The starting design is a 94-residue minibinder that rests two of its helices against a mostly helical patch of its target, a DUF6221 family protein from Micromonospora haikouensis.

Starting design: SKKFEIKLELLAFLAKLIREGDKEVAKEIKEALEAALKGDREKAREIMKEILRKNGVSEEKVEEWVEALLNMPADDLAILLYAVKLSLKEIKEQ

Target: MTDDLAMWLDQQLENQRLKGETLKTMAYALPGEAARFLTQTGDFLIGDVYAKRRVLDDAAEYVRNGAEAATDGMAVRVREHLALAYAEQDGYREEWRPT

The two are predicted to dock like this:
């Protein structure tokens, strides 16, 4: 049940990382201000993925170190909140939207 | 997925065209992106097909790459359009 969200979210994060890398590659072809804009945008997209992956890792570690089943819900909520950033993407399911 | 990979191929090719310094092609790319962002799918299709054909892209890939352009989210189109506009700003009018 939550496996679908986790897998889908991971794919969205990887797609974003690849988009960031592509923009930086495109930046090498462009002069001055265009190159700077694409590099900055690409760096933000990549850094955002790394930050979100760290949050997901921390949430998973919190669950593994928790003694109670209530901590499982925290990791699910974290995934649901992070998935909101990708709600416009193909395959997003409205049941994942936090209430 | 295949659609995401096709989009990356299109973007890499357009970057190559701009890098090779053809200022007229950069203006054509700008026009295609503007049409796509405005929702004028037929104009965007026509312009992008011409760009790709005259720069040696096989007809099979032309169709795939044009569909990739037309299916880009508006945010992606806006990023690319802004980058192309910045490039053209540094190029004197001919």
């Amino acid at each position: 049940m939550t496996d679908d969200l986790a897998m889908w979210l991971d794919q969205q994060l990887e797609n974003q990382r690849l988009k960031g890398e592509t923009l930086k590659t495109m930046a090498y072809a462009l002069p001055g201000e265009a190159a700077r804009f694409l590099t900055q945008t690409g760096d933000f997209l990549i850094g955002d993925v790394y930050a979100k992956r760290r949050v997901l890792d921390d949430a998973a570690e919190y669950v593994r170190n928790g003694a109670e089943a209530a901590t499982d819900g925290m990791a699910v909520r974290v995934r649901e909140h992070l998935a909101l950033a990708y709600a416009e993407q193909d395959g997003y399911r409205e049941e994942w939207r936090p209430t | 997925s295949k659609k995401f990979e096709i989009k990356l191929e299109l973007l890499a090719f357009l970057a190559k065209l701009i890098r090779e310094g053809d200022k007229e092609v950069a203006k054509e790319i700008k026009e295609a992106l503007e049409a796509a962002l405005k929702g004028d799918r037929e104009k965007a299709r026509e312009i992008m097909k011409e760009i790709l054909r005259k720069n040696g892209v096989s007809e099979e890939k032309v169709e795939e790459w044009v569909e990739a352009l037309l299916n880009m989210p508006a945010d992606d189109l806006a990023i690319l359009l802004y980058a192309v506009k910045l490039s053209l700003k540094e190029i004197k009018e001919q």

Binder helix 1 runs along the target from Asn15 to Leu30. Helix 5 covers hydrophobic target residues, including Leu23, Met26, Phe37 and Leu38, with a salt bridge at one end and a hydrogen bond at the other. Every structure and binding outcome described here is computed, not measured. Mutations always refer to the binder.

## Trial 1: F4M

Binder Phe4, in helix 1, lies against target Asn15 and Leu18. Can a flexible methionine stand in for its ring?

Result: Predicted affinity is about the same, and the starting design stays. Met4 makes no lasting target contact, which suggests that the ring contributes little.

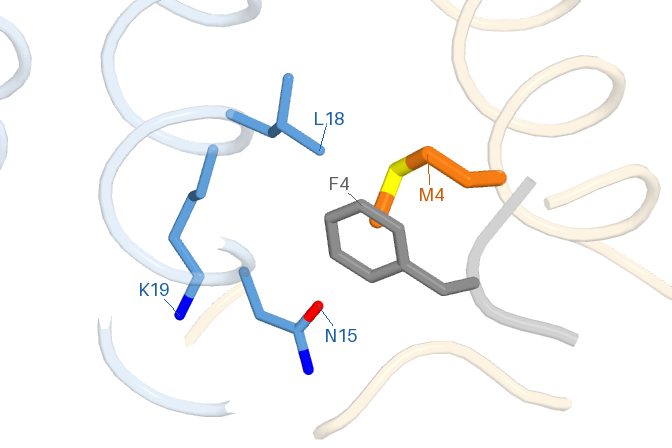
F4M near target Asn15, Leu18 and Lys19, with the old side chain gray, the new one orange and target residues blue. Dashes in these pictures mark polar contacts in a single prediction; the discussion ignores those that don't recur across predictions.

## Trial 2: F4N

What if that ring, beside target Asn15 and Leu18, gives way to a small, polar asparagine?

Result: The variant roughly matches the starting design in silico and is not kept. Asn4 also loses touch with the target, so this contact appears dispensable.

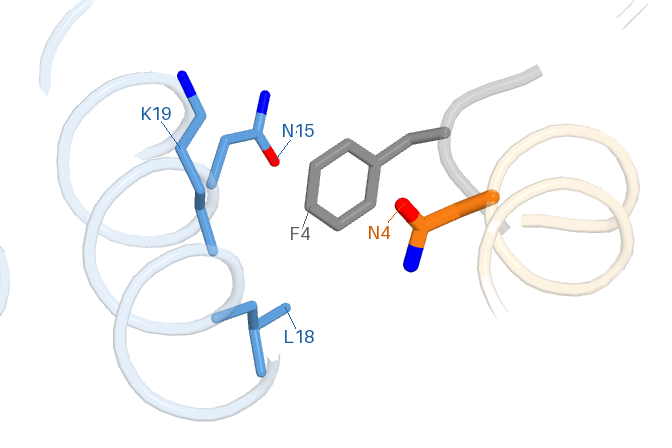
F4N beside target Asn15, Leu18 and Lys19.

## Trial 3: R19I+I79R

Binder Arg19 touches target Ala29, while binder Ile79 sits against target Leu23 and Phe37. What happens when the two trade side chains?

Result: Predicted affinity is far lower, and the pair is dropped. No reliable bound pose emerges. A charge among Ile79's hydrophobic neighbours could be costly, but either mutation may be responsible.

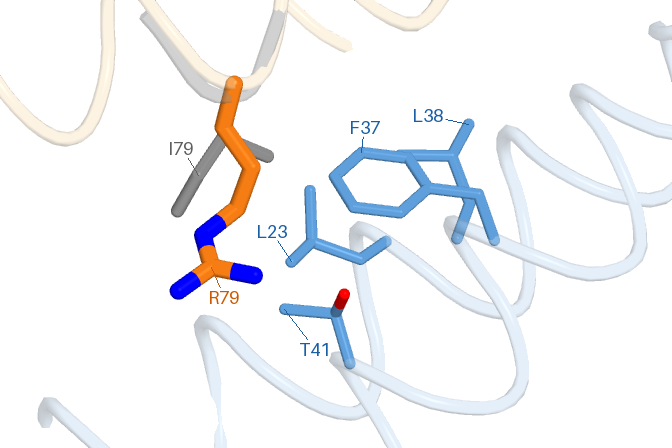
I79R, overlaid on the earlier pose, with target Leu23, Phe37, Leu38 and Thr41.

## Trial 4: L11M+A83E

Binder Leu11 grazes target Thr22, and binder Ala83 nestles against target Phe37 and Leu38. How do methionine and glutamate fare in their places?

Result: The variant underperforms heavily in silico and is discarded. Its placement is uncertain; burying a carboxylate at position 83 is a plausible cause, though L11M may contribute.

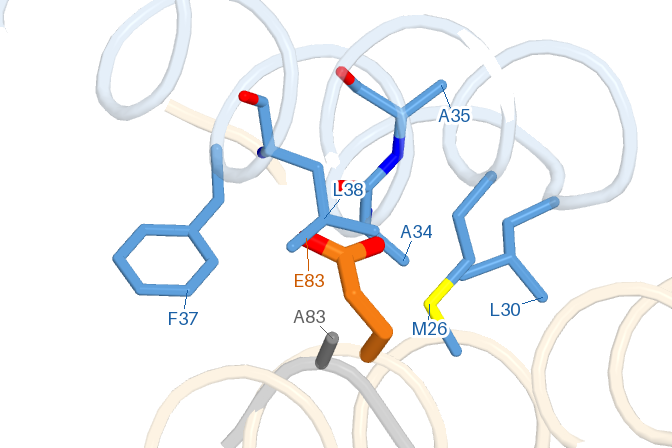
A83E, overlaid on the earlier pose, among target Met26, Leu30, Ala34, Phe37 and Leu38.

## Trial 5: R19L

Binder Arg19 meets the small, nonpolar Ala29 of the target. Does leucine suit that neighbour?

Result: This design is expected to be a much weaker binder, so Arg19 stays. Leucine alone is enough to leave the model without a dependable pose, and the original contact does not explain why.

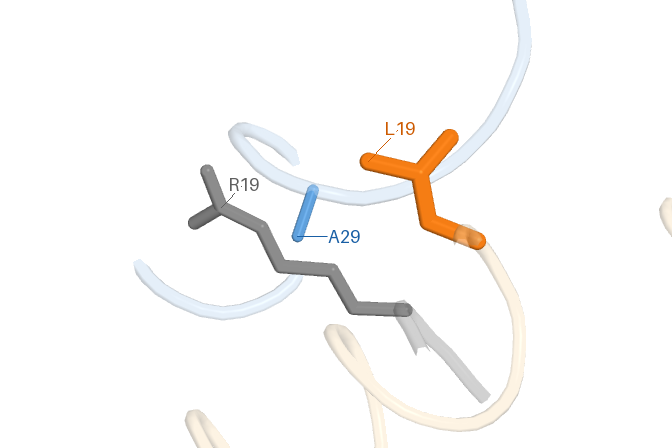
R19L next to target Ala29.

## Trial 6: Y82R

Binder Tyr82, in helix 5, leans on target Phe37. What follows when arginine replaces one partner in this aromatic pair?

Result: Predicted affinity is higher, making this the best design so far. Arg82 still lies against Phe37. Its long chain and flat, charged tip may suit an aromatic ring, although the unchanged contact leaves the cause open.

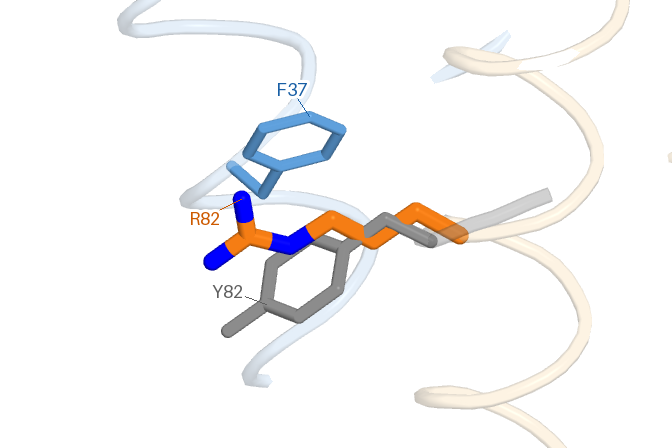
Y82R with target Phe37.

## Trial 7: F4M+A83Y

In the Y82R design, binder Phe4 touches target Leu18, and binder Ala83 touches target Leu38. What do methionine at the first site and tyrosine at the second do?

Result: The pair is predicted to destabilize the complex severely and is set aside. No convincing pose remains. Since F4M alone changes little in the starting design, suspicion falls on Tyr83, which is probably too bulky.

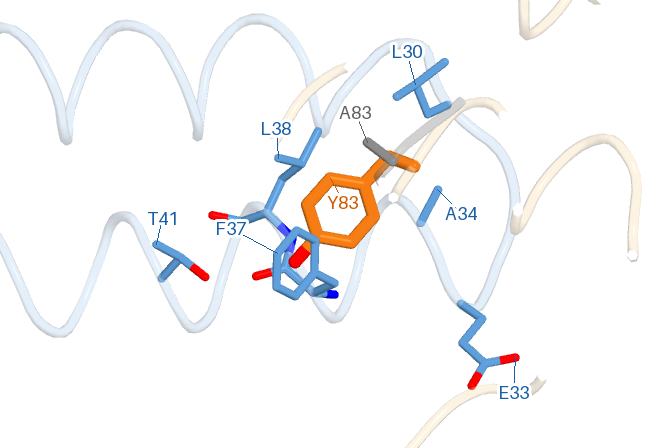
A83Y, superimposed on the earlier pose, near target Leu30, Ala34, Phe37 and Leu38.

## Trial 8: D76S+A83G

Binder Asp76 forms a salt bridge with target Lys19, and the methyl group of binder Ala83 meets target Leu38. What if both residues shrink?

Result: Predicted affinity is much lower, and neither mutation is kept. The binder cannot be placed with confidence. Losing the charge, losing the methyl group or loosening helix 5 with glycine could each play a part.

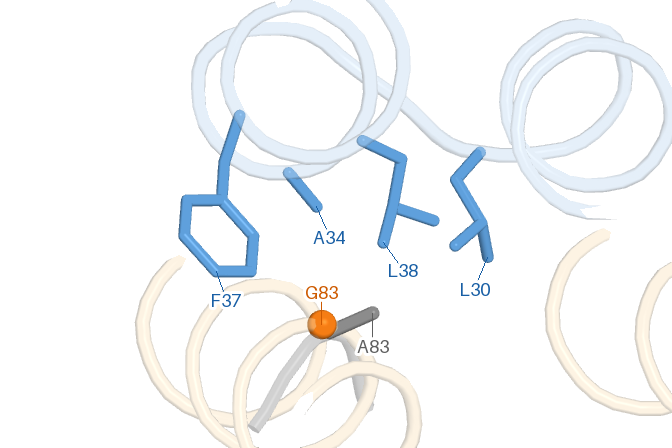
A83G with target Leu30, Ala34, Phe37 and Leu38.

## Trial 9: A15Q+A83Q

Binder Ala15 faces target Met26 and Leu30, while binder Ala83 faces target Leu38. How does the interface respond to glutamine at both sites?

Result: A far weaker binder is expected, so both alanines stay. The pose is unresolved. Long polar side chains may crowd these hydrophobic surfaces, but their separate effects are unknown.

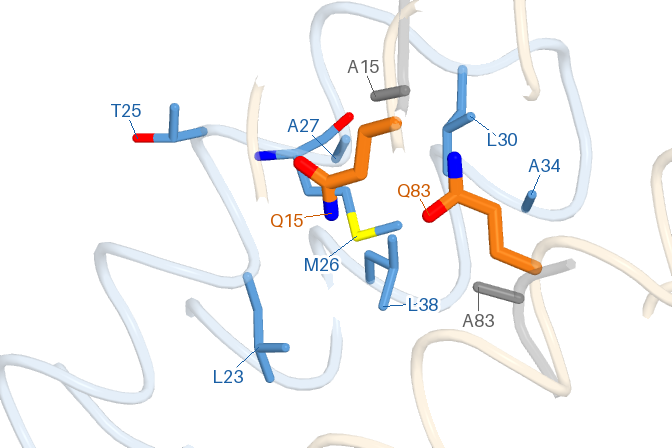
A15Q+A83Q, laid onto the earlier pose, near target Leu23, Met26, Leu30, Ala34 and Leu38.

## Trial 10: A83V+E90G

Binder Ala83 contacts target Leu38; binder Glu90 rests on target Pro31 and hydrogen-bonds to the backbone of target Glu33. What comes of substituting valine and glycine?

Result: Predicted affinity hardly moves, and the Y82R design remains the best so far. Val83 reaches target Phe37 and Leu38, while Gly90 has no steady partner. Binder Ser87 leaves target Pro31, and binder Lys89 gains a salt bridge to target Glu33. These gains and losses may cancel.

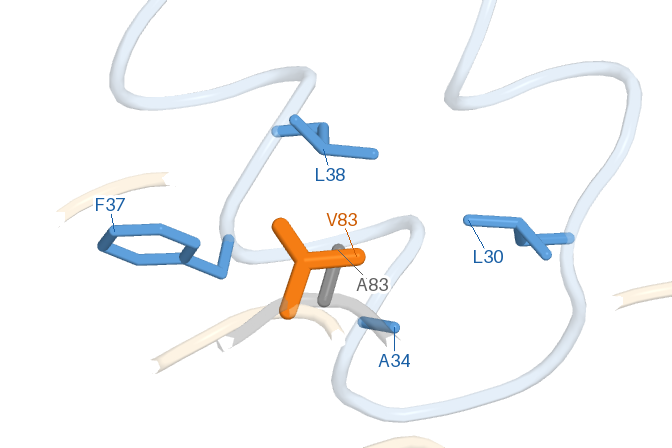
A83V among target Leu30, Ala34, Phe37 and Leu38.

## Trial 11: A83M+L86A

Binder Ala83 touches target Leu38, and one turn along, Leu86 spans target Glu33, Ala34 and Phe37. Can hydrophobic bulk move from position 86 to 83?

Result: In silico, the variant underperforms by a wide margin and is dropped. It has no trustworthy pose. Methionine may overfill one site, alanine may leave a gap at the other, or both.

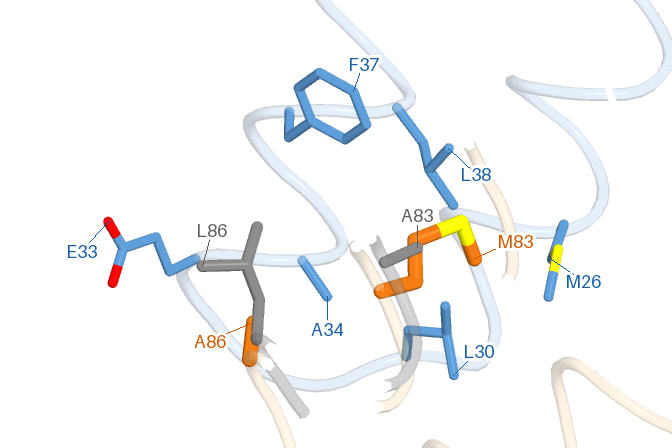
A83M+L86A, overlaid on the earlier pose, with target Glu33, Ala34, Phe37 and Leu38.

## Trial 12: R82P

Binder Arg82 lies against target Phe37. How does proline's compact ring do there?

Result: Proline is predicted to destabilize the complex greatly, so Arg82 stays. No clear binding arrangement is found. Lacking a backbone amide hydrogen, proline probably distorts helix 5 in the middle of its binding face.

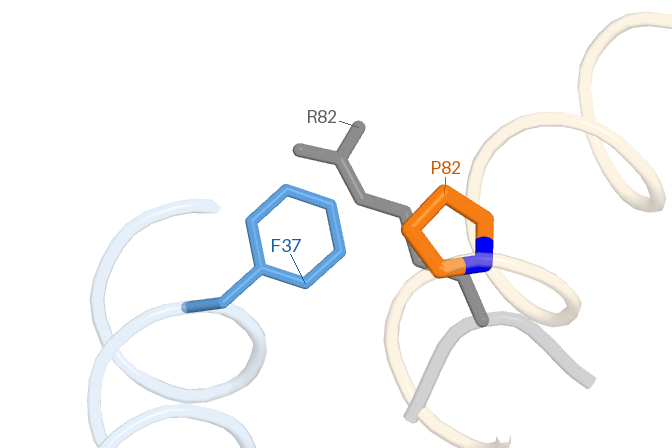
R82P beside target Phe37.

## Trial 13: E90D

Binder Glu90 reaches target Pro31 and the backbone of target Glu33. Does it matter if the same charge sits on a shorter chain?

Result: Predicted affinity is essentially level, and Glu90 is retained. Asp90 only brushes target Pro31, Gly32 and Glu33, and binder Ser87 loses its Pro31 contact. The hydrogen bond to the target backbone seems to add little.

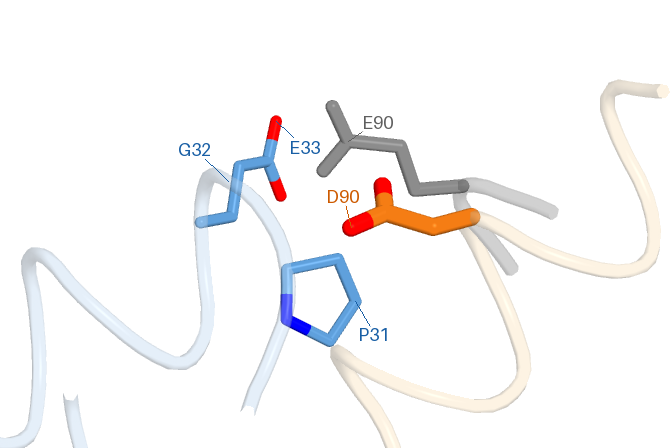
E90D near target Pro31, Gly32 and Glu33.

## Trial 14: L8A

Binder Leu8, in helix 1, presses on target Thr22. What does trimming it to alanine do?

Result: The variant is expected to be a stronger binder, and Y82R+L8A becomes the best design so far. Ala8 only skims Thr22, while binder Asp76 now nestles against its salt-bridge partner, target Lys19. Less bulk beside the polar threonine may let the helices settle more comfortably.

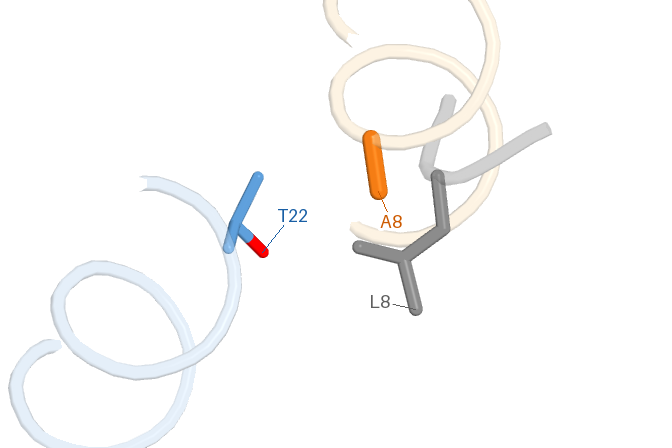
L8A next to target Thr22.

## Trial 15: R19V+D76E

Binder Arg19 touches target Ala29, and binder Asp76 pairs with target Lys19. How do a branched valine and a longer acid compare?

Result: Predicted affinity is far lower, and the pair is rejected. Val19 shifts to target Leu30. Glu76 still touches Lys19, but the salt bridge passes to binder Asp75, and binder Leu80 loses target Met26. Either mutation may disturb how the helices sit.

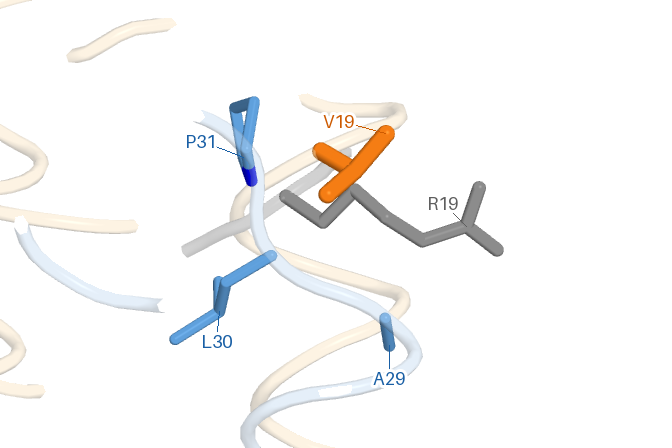
R19V with target Ala29, Leu30 and Pro31.

## Trial 16: I79V

Binder Ile79 sits against target Leu23 and Phe37. Does removing one carbon make a difference?

Result: The two designs perform about equally in silico, so Ile79 stays. Val79 keeps both partners, suggesting that either branched hydrophobic residue covers this patch adequately.

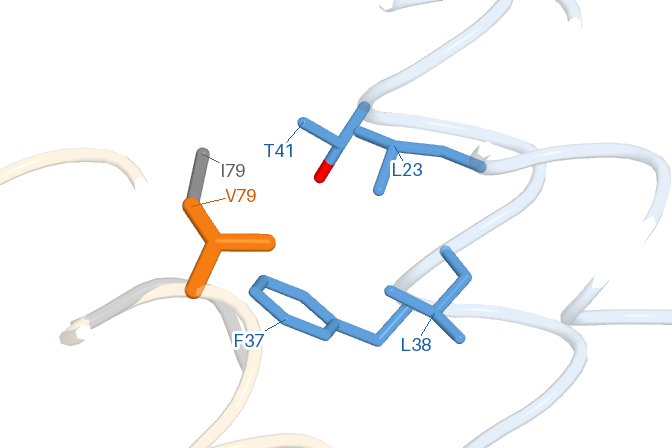
I79V among target Leu23, Phe37, Leu38 and Thr41.

## Trial 17: D76L

Binder Asp76 both touches target Lys19 and balances its charge. What happens with leucine, similar in shape but neutral?

Result: The variant is expected to be a weaker binder and is not adopted. Leu76 still touches Lys19, and binder Asp75 takes over the salt bridge. That replacement apparently does not make up for aspartate at position 76.

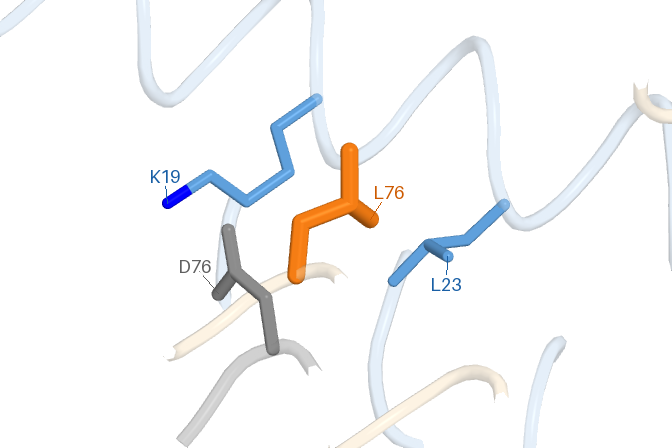
D76L beside target Lys19 and Leu23.

## Trial 18: L80Y

Binder Leu80 rests on target Met26. What does a larger, aromatic tyrosine change?

Result: Predicted affinity is little altered, and Leu80 remains. Tyr80 reaches target Leu23 as well as Met26, so there seems to be room, but the wider contact brings no evident benefit.

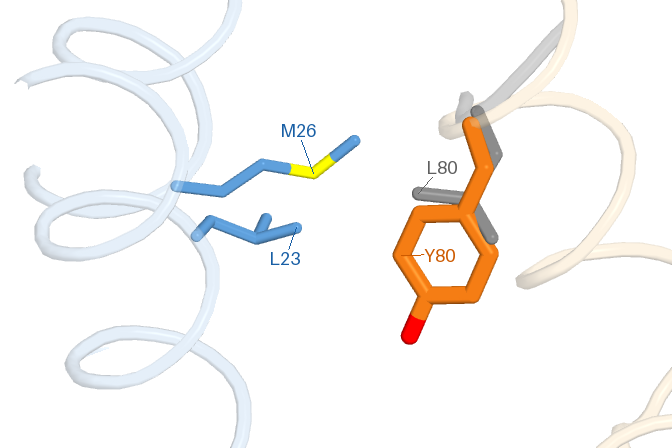
L80Y with target Leu23 and Met26.

## Trial 19: A12I+R19G

In helix 1, binder Ala12 has no steady target partner, while Arg19 touches target Ala29. What if the first grows to isoleucine and the second loses its side chain?

Result: The pair outperforms the best design so far in silico and is kept. Ile12 meets target Thr25, and binder Leu11 gains target Met26. Gly19 only grazes target Ala29 and Leu30, and binder Asp76 sits less snugly against target Lys19 while keeping the salt bridge. New packing along helix 1 may explain the gain, but neither mutation is tested alone.

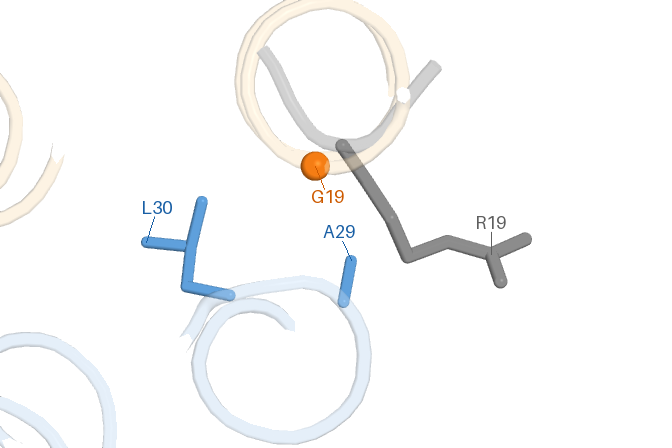
R19G near target Ala29 and Leu30.

## The overall best design

The best design carries L8A+A12I+R19G+Y82R. It is expected to be a far stronger binder than the starting design, and its interface is modelled with confidence.

Final sequence: SKKFEIKAELLIFLAKLIGEGDKEVAKEIKEALEAALKGDREKAREIMKEILRKNGVSEEKVEEWVEALLNMPADDLAILLRAVKLSLKEIKEQ

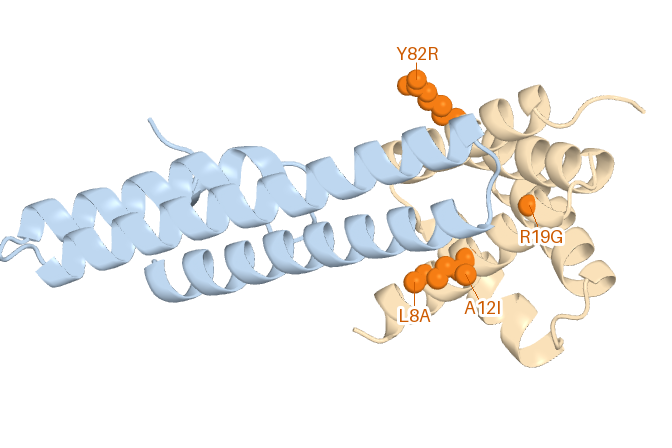
The whole final complex, with the target pale blue, the binder pale orange and the side chains that differ from the start as orange spheres.

## What this target wants

The predictions favor two helices closely fitted to the target's hydrophobic patch. On binder helix 5, nonpolar Ile79, Leu80, Ala83 and Leu86 cover target Leu23, Met26, Phe37 and Leu38, with valine tolerated at 79 and tyrosine at 80. Position 83 appears to need a small nonpolar side chain: alanine serves, as does valine alongside E90G. Variants with glycine, glutamate, glutamine, methionine or tyrosine there all have much lower predicted affinity, though each carries a second mutation. Arginine is favored at binder position 82, beside target Phe37, and aspartate at 76, opposite target Lys19. Proline at 82 is best avoided.

On binder helix 1, Leu11, Ala15 and Ile18 cover target Met26 and Leu30. The predictions favor alanine at 8, and isoleucine at 12 together with glycine at 19. Arginine is therefore not essential at 19, but branched hydrophobic residues look unsuitable there, most clearly leucine. Binder positions 4 and 90, at the ends of the interface, can give up their contacts at little predicted cost.